The target was an arsenate reductase family protein from Arcobacteraceae.

Target sequence: MKMYGIKTCASVKKAKAFFDENNISYEFIDLNKTPVNKDKIEKWQNFTPAASMLNPRSKSYRDLGLKDKKVTNKKAVSLIENDNGILKRPVIEHGLNGEEKFTIGFNEKEYNDTFLN

Starting antibody Fv, numbered sequentially along each chain: VH: QVQLVQSGAEVKKPGASVKVSCKVSGYDDDYYVTHWVRQAPGKGLEWMGGFFSNNGNAIYAQKFQGRVTMTEDTSTDTAYMELSSLRSEDTAVYYCATTTAESKSPFTLDPWGQGTLVTVSS VL: QSVVTQPPSVSAAPGQKVTISCSGSSSNIGYTYVSWYQQLPGTAPKLLIYDDNKRPSGIPDRFSGSKSGTSATLGITGLQTGDEADYYCGTQVSGRASGVFGGGTKLTVL

Every structure and binding outcome described here came from computational prediction, and none was measured.

The first mutant was VL G95S, in CDR-L3, where the glycine made a backbone-to-backbone hydrogen bond with target F102. It was predicted to bind more weakly than the starting design, which remained the template, the best design so far and the basis for the next mutation. The serine only grazed target E99 and E100, and the bond to F102 was gone. VL Q92 also lost its bond to the target F47 backbone, while VH D29 gained one to the target N73 backbone. The added side chain probably displaced CDR-L3.

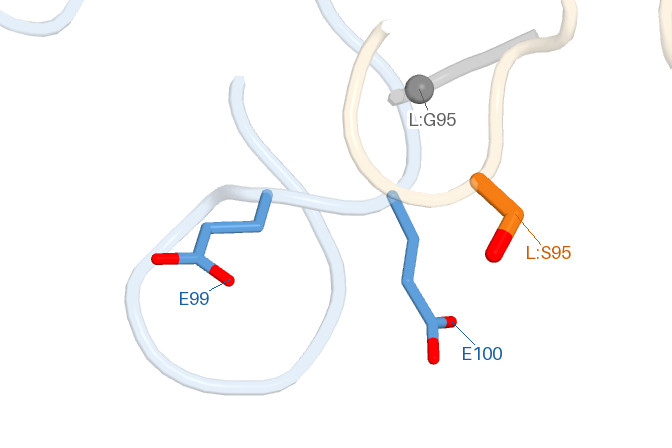
VL G95S near target E99 and E100, with the old binder laid onto the new pose, the old side chain gray, the new one orange and target residues blue. In every panel, a dashed line is a polar contact in that particular model; the text goes by what most predictions agree on, which may be fewer bonds.

VH Y31N replaced a CDR-H1 tyrosine that lay against target Q45, P49 and N73 and hydrogen-bonded to the Q45 backbone. This mutant came out far behind in the prediction. It could not be placed reliably on the target, but asparagine presumably lacked both the reach for that bond and the flat surface to cover the proline.

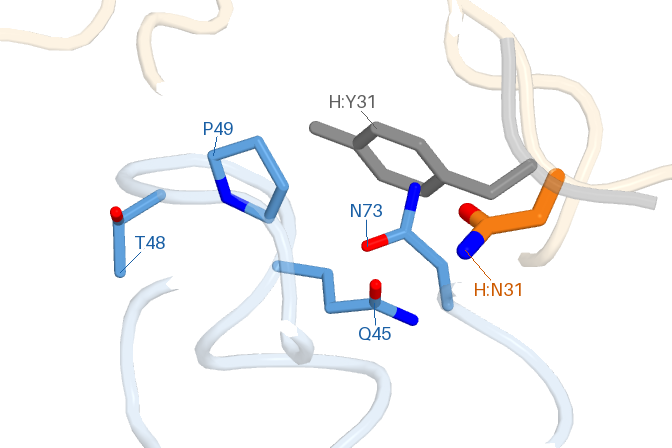
VH Y31N laid onto the template's pose, with target Q45, T48, P49 and N73.

VH D29N + VL S94G changed two peripheral residues: the aspartate brushed target N73, and the serine brushed target E110 and T114. Predicted binding was much weaker. No dependable pose emerged, and such light contacts did not explain so large a loss.

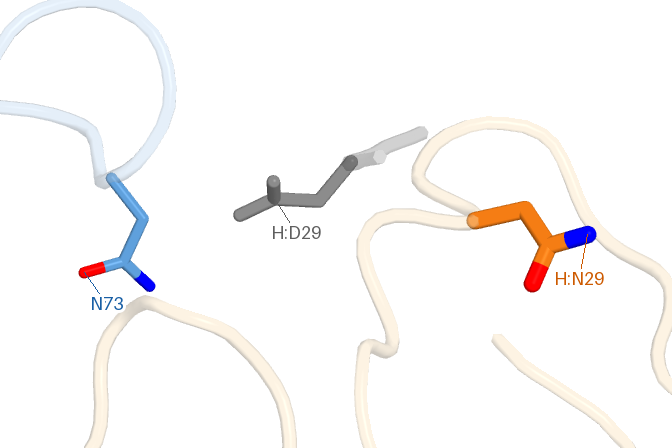
VH D29N superposed on the template's pose, beside target N73.

In VL Q92H, the CDR-L3 glutamine being replaced had hydrogen-bonded to the backbone of target F47. The mutant came out behind the template in the prediction, and its placement was uncertain. Histidine can form hydrogen bonds too, but its rigid ring may not have met the backbone at the angle the flexible amide did.

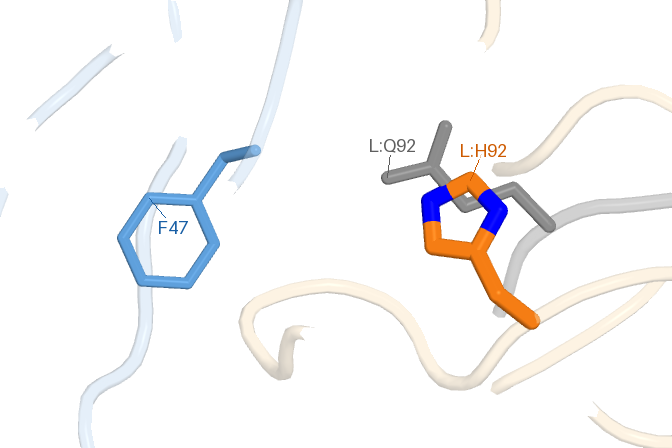
VL Q92H with target F47.

VH Y31L + VH F52G exchanged two aromatics, the tyrosine on target Q45, P49 and N73 and the CDR-H2 phenylalanine resting against target Q45 and N46. The pair was predicted to bind far more weakly, with no convincing docked arrangement. Leucine could not supply the tyrosine's hydroxyl and glycine left no side chain to pack, so either mutation, or both, could have been responsible.

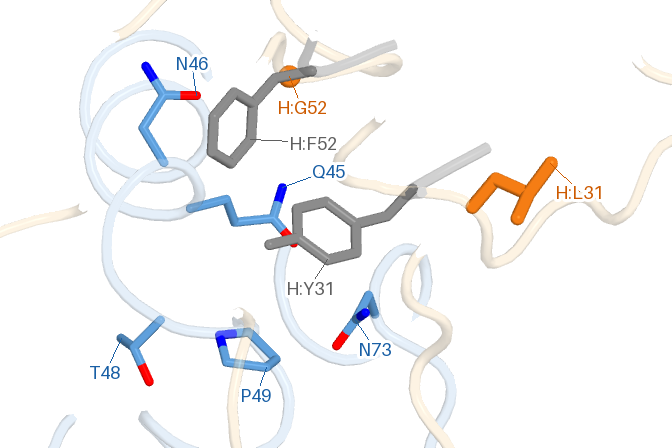
VH Y31L + VH F52G with target Q45, N46, T48, P49 and N73.

Next came VH N55H + VL Y31Q. The asparagine had hydrogen-bonded to target N46 and the E42 backbone. The CDR-L1 tyrosine had covered target N107, K109, E110 and D113, bonding to D113 and to the backbones of K109 and E110. In the prediction this mutant fell behind. Its contacts could not be read with confidence, and hydrogen bonds might have been lost at either site.

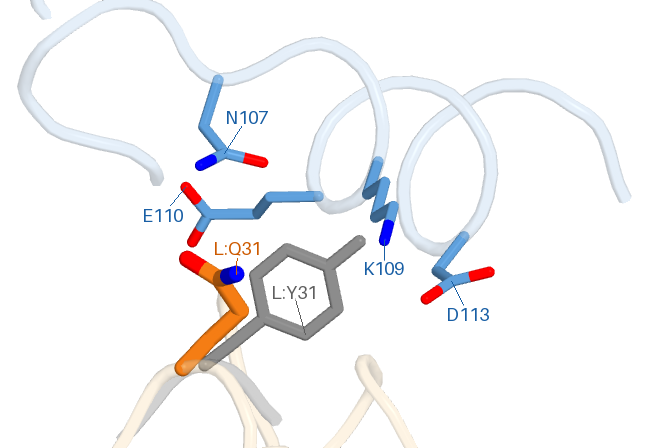
VL Y31Q with target N107, K109, E110 and D113.

VH K104N + VL Y31N altered the same VL tyrosine together with a CDR-H3 lysine whose backbone bonded to target S52. Predicted binding was essentially unchanged, and the template was kept. VH N104 still made a hydrogen bond to S52, whereas VL N31 packed only against target E110. The tyrosine's broad contact thus seemed less important than it looked, unless the VH mutation made up for its loss.

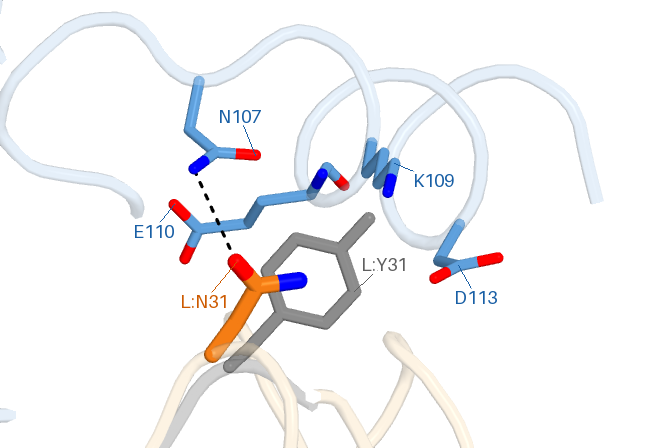
VL Y31N alongside target N107, K109, E110 and D113.

VH F52E + VH N54G lay within CDR-H2, where the phenylalanine contacted target Q45 and N46 and the asparagine bonded to both the backbone and side chain of target E42. The mutant was predicted to bind much more weakly and had no trustworthy pose. A new carboxylate near E42 may have been repelled, and glycine had no side-chain amide to offer, but the two effects could not be separated.

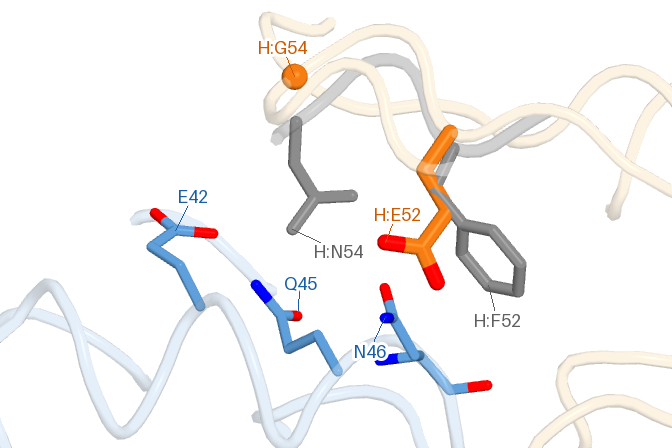
VH F52E + VH N54G overlaid on the template's pose, with target E42, Q45 and N46.

VH N54G was then made alone, changing just the asparagine that bonded to target E42. It too finished far behind in the prediction, again without a settled pose. This mutation was therefore enough for a large loss, probably through the missing bonds to E42 or a floppier loop, and the cost of VH F52E itself remained unknown.

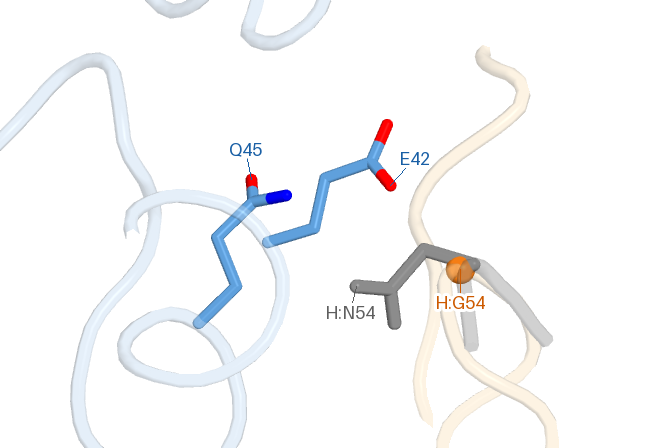
VH N54G with target E42 and Q45.

VH Y31Q + VH F52Y returned to the two rings that between them covered target Q45, N46, P49 and N73. Much weaker binding was predicted, and the complex was too uncertain to interpret. Glutamine kept hydrogen-bonding capacity but gave up the ring, while the extra hydroxyl at VH 52 may have lacked room. Neither could be blamed individually.

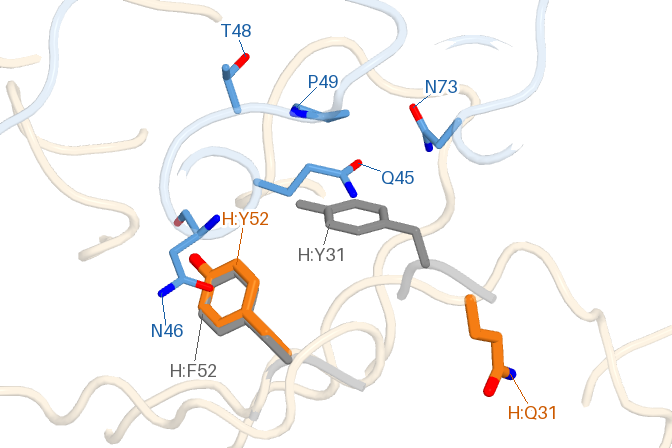
VH Y31Q + VH F52Y laid onto the template's pose, with target Q45, N46, T48, P49 and N73.

In VH D30Q + VL G95F, the aspartate had made only glancing contact with target K74, and the glycine had bonded to the target F102 backbone. The prediction put this mutant far behind. There was no reliable pose to inspect, but a phenyl ring where two backbones met could well have caused crowding. A contribution from VH D30Q could not be excluded.

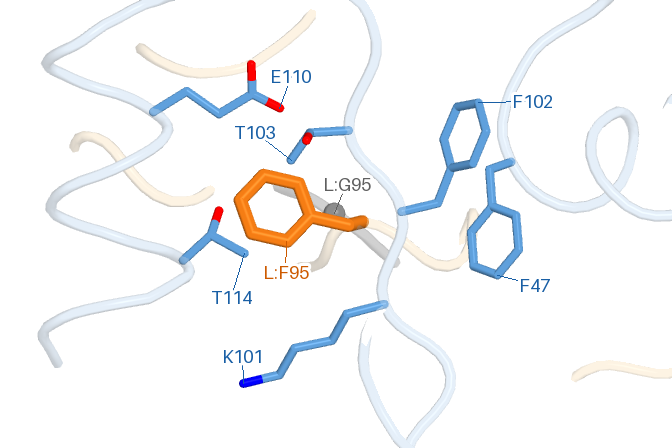
VL G95F superposed on the template's pose, with target F47, K101, F102, T103, E110 and T114.

VH P106Y replaced the CDR-H3 proline that sat against target F47. It was predicted to bind far more weakly, and its position on the target was unresolved. Proline probably supplied a compact nonpolar surface and a fixed bend in the loop, neither of which the larger tyrosine would have preserved.

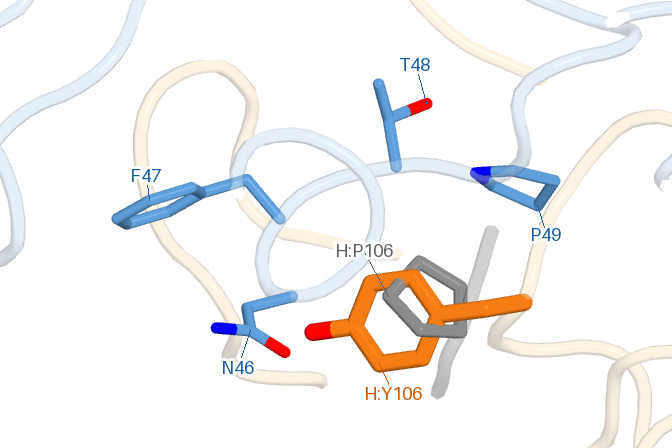
VH P106Y with target N46, F47, T48 and P49.

One residue earlier, VH S105T added a methyl group to a serine that just reached target P49. The mutant came out far ahead in the prediction and became the template. The threonine still only skimmed P49, although VH N57 gained a hydrogen bond to target N46. The local contacts did not account for the size of the gain; the branched side chain may have steadied CDR-H3.

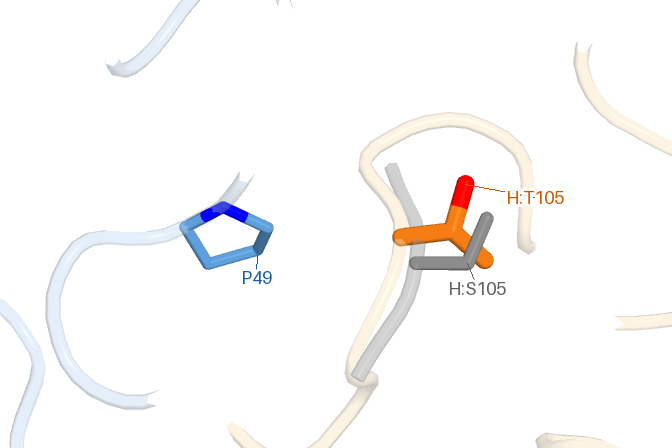
VH S105T beside target P49.

On this template, VL G95S + VL G99L changed the glycine bonded to target F102 and another CDR-L3 glycine that had no consistent target contact. Tighter binding was predicted, and both mutations were carried forward. This time VL S95 kept the backbone bond to F102. Relative to the template, VH F52 gained packing against target Q45, and VH N57 lost its bond to target N46. Since the serine alone had been unfavorable, the leucine, itself still without steady target contact, may have supported the loop from within. However, VH T105 was now present too, so the cause was not isolated.

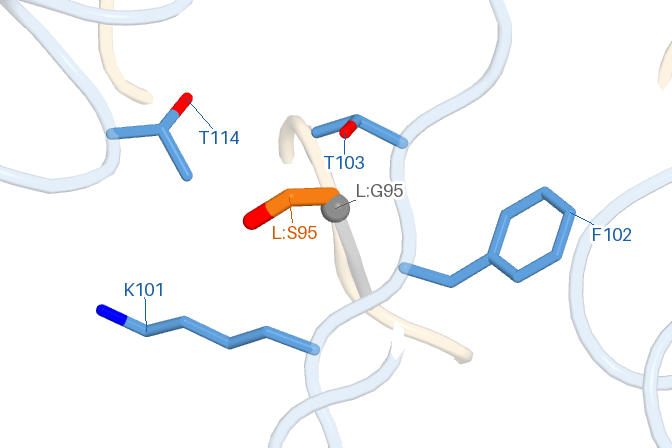
VL G95S with target K101, F102, T103 and T114.

VH Y31I put a branched aliphatic residue in place of the tyrosine that contacted target Q45, P49 and N73. The mutant was predicted to bind much more weakly than the template. Isoleucine made no lasting contact, and neighboring VH D30 instead packed against target T72 and hydrogen-bonded to N73. Those contacts apparently could not replace the ring and hydroxyl, in keeping with the large loss in every other mutant lacking VH Y31.

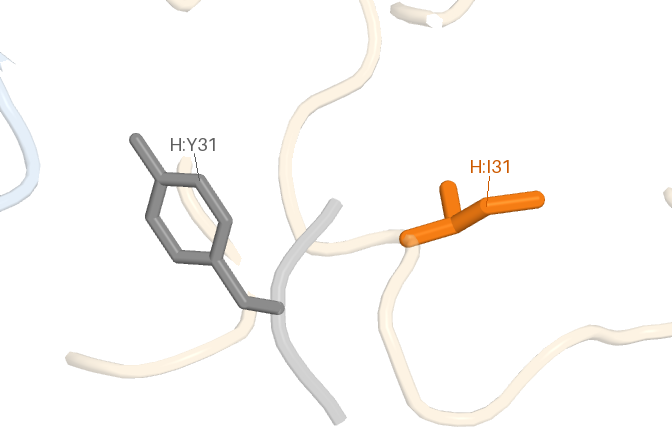
VH Y31I with the old binder laid onto the new pose and no target residue near enough to draw.

VL S95L enlarged the serine whose backbone paired with that of target F102. It landed far behind in the prediction, with no well-defined pose. Together with the earlier phenylalanine mutant, this suggested a size limit: glycine fitted, serine fitted in some surroundings, and bulkier residues probably held the backbones apart.

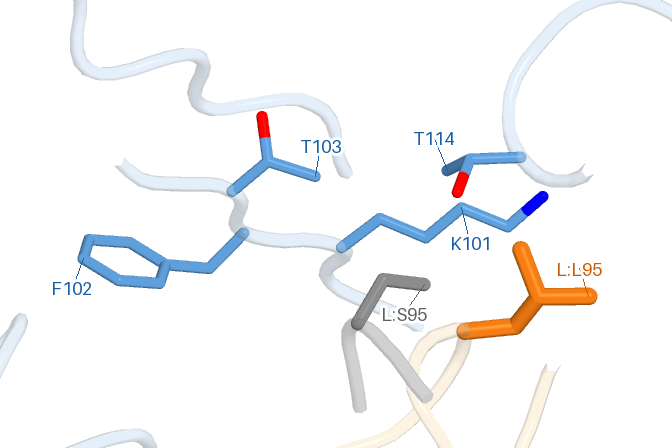
VL S95L overlaid on the template's pose, with target K101, F102, T103 and T114.

VH D30Y replaced the CDR-H1 aspartate that lightly touched target K74. This mutant was predicted to bind more tightly and became the template. The tyrosine hydrogen-bonded to target E42 and Q45 and packed against E42, N73 and K74. Its length likely let it bridge two helical segments that aspartate could not span, and removing a negative charge near E42 may also have helped.

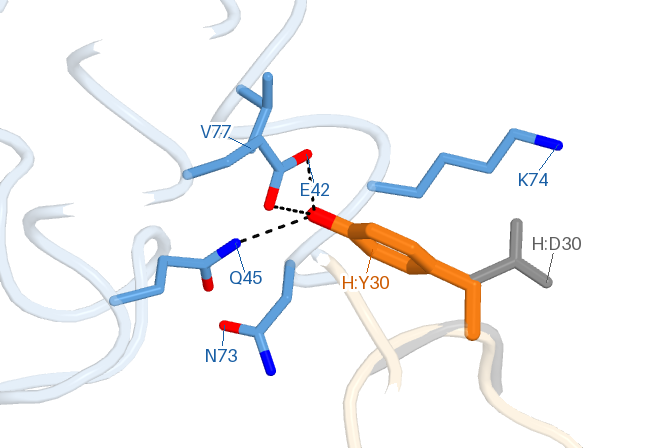
VH D30Y with target E42, Q45, N73, K74 and V77.

The best design overall carried VH D30Y + VH S105T + VL G95S + VL G99L. It was predicted to bind far more tightly than the starting Fv, and its interface was modelled with confidence.

Final sequences: VH: QVQLVQSGAEVKKPGASVKVSCKVSGYDDYYYVTHWVRQAPGKGLEWMGGFFSNNGNAIYAQKFQGRVTMTEDTSTDTAYMELSSLRSEDTAVYYCATTTAESKTPFTLDPWGQGTLVTVSS VL: QSVVTQPPSVSAAPGQKVTISCSGSSSNIGYTYVSWYQQLPGTAPKLLIYDDNKRPSGIPDRFSGSKSGTSATLGITGLQTGDEADYYCGTQVSSRASLVFGGGTKLTVL

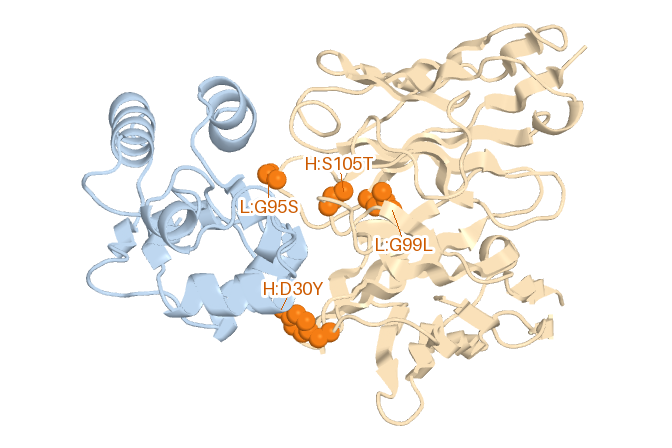
The final complex, with the target pale blue, the binder pale orange and the side chains that differ from the start shown as orange spheres.

The predictions favored a binder that covered target E42 through P49 with rings and amides. Tyrosines suited VH 30 and VH 31, each combining packing with hydrogen bonding and extending to target N73. Asparagine suited VH 54, opposite target E42, while proline at VH 106 and glutamine at VL 92 engaged target F47. Threonine was strongly preferred to serine at VH 105 despite little direct contact. VL 95 needed to stay small for its backbone to meet target F102, and serine there was favored only in the company of VL L99 and VH T105.

VH F52 on target Q45 and N46, VH N55 on target E42 and the salt bridge from VH E102 to target K70 all persisted, but none was tested alone. VL Y31 appeared replaceable in one pairing. The predictions argued against nonaromatic replacements for VH Y31, glycine at VH 54, histidine at VL 92, tyrosine at VH 106 and bulky side chains at VL 95.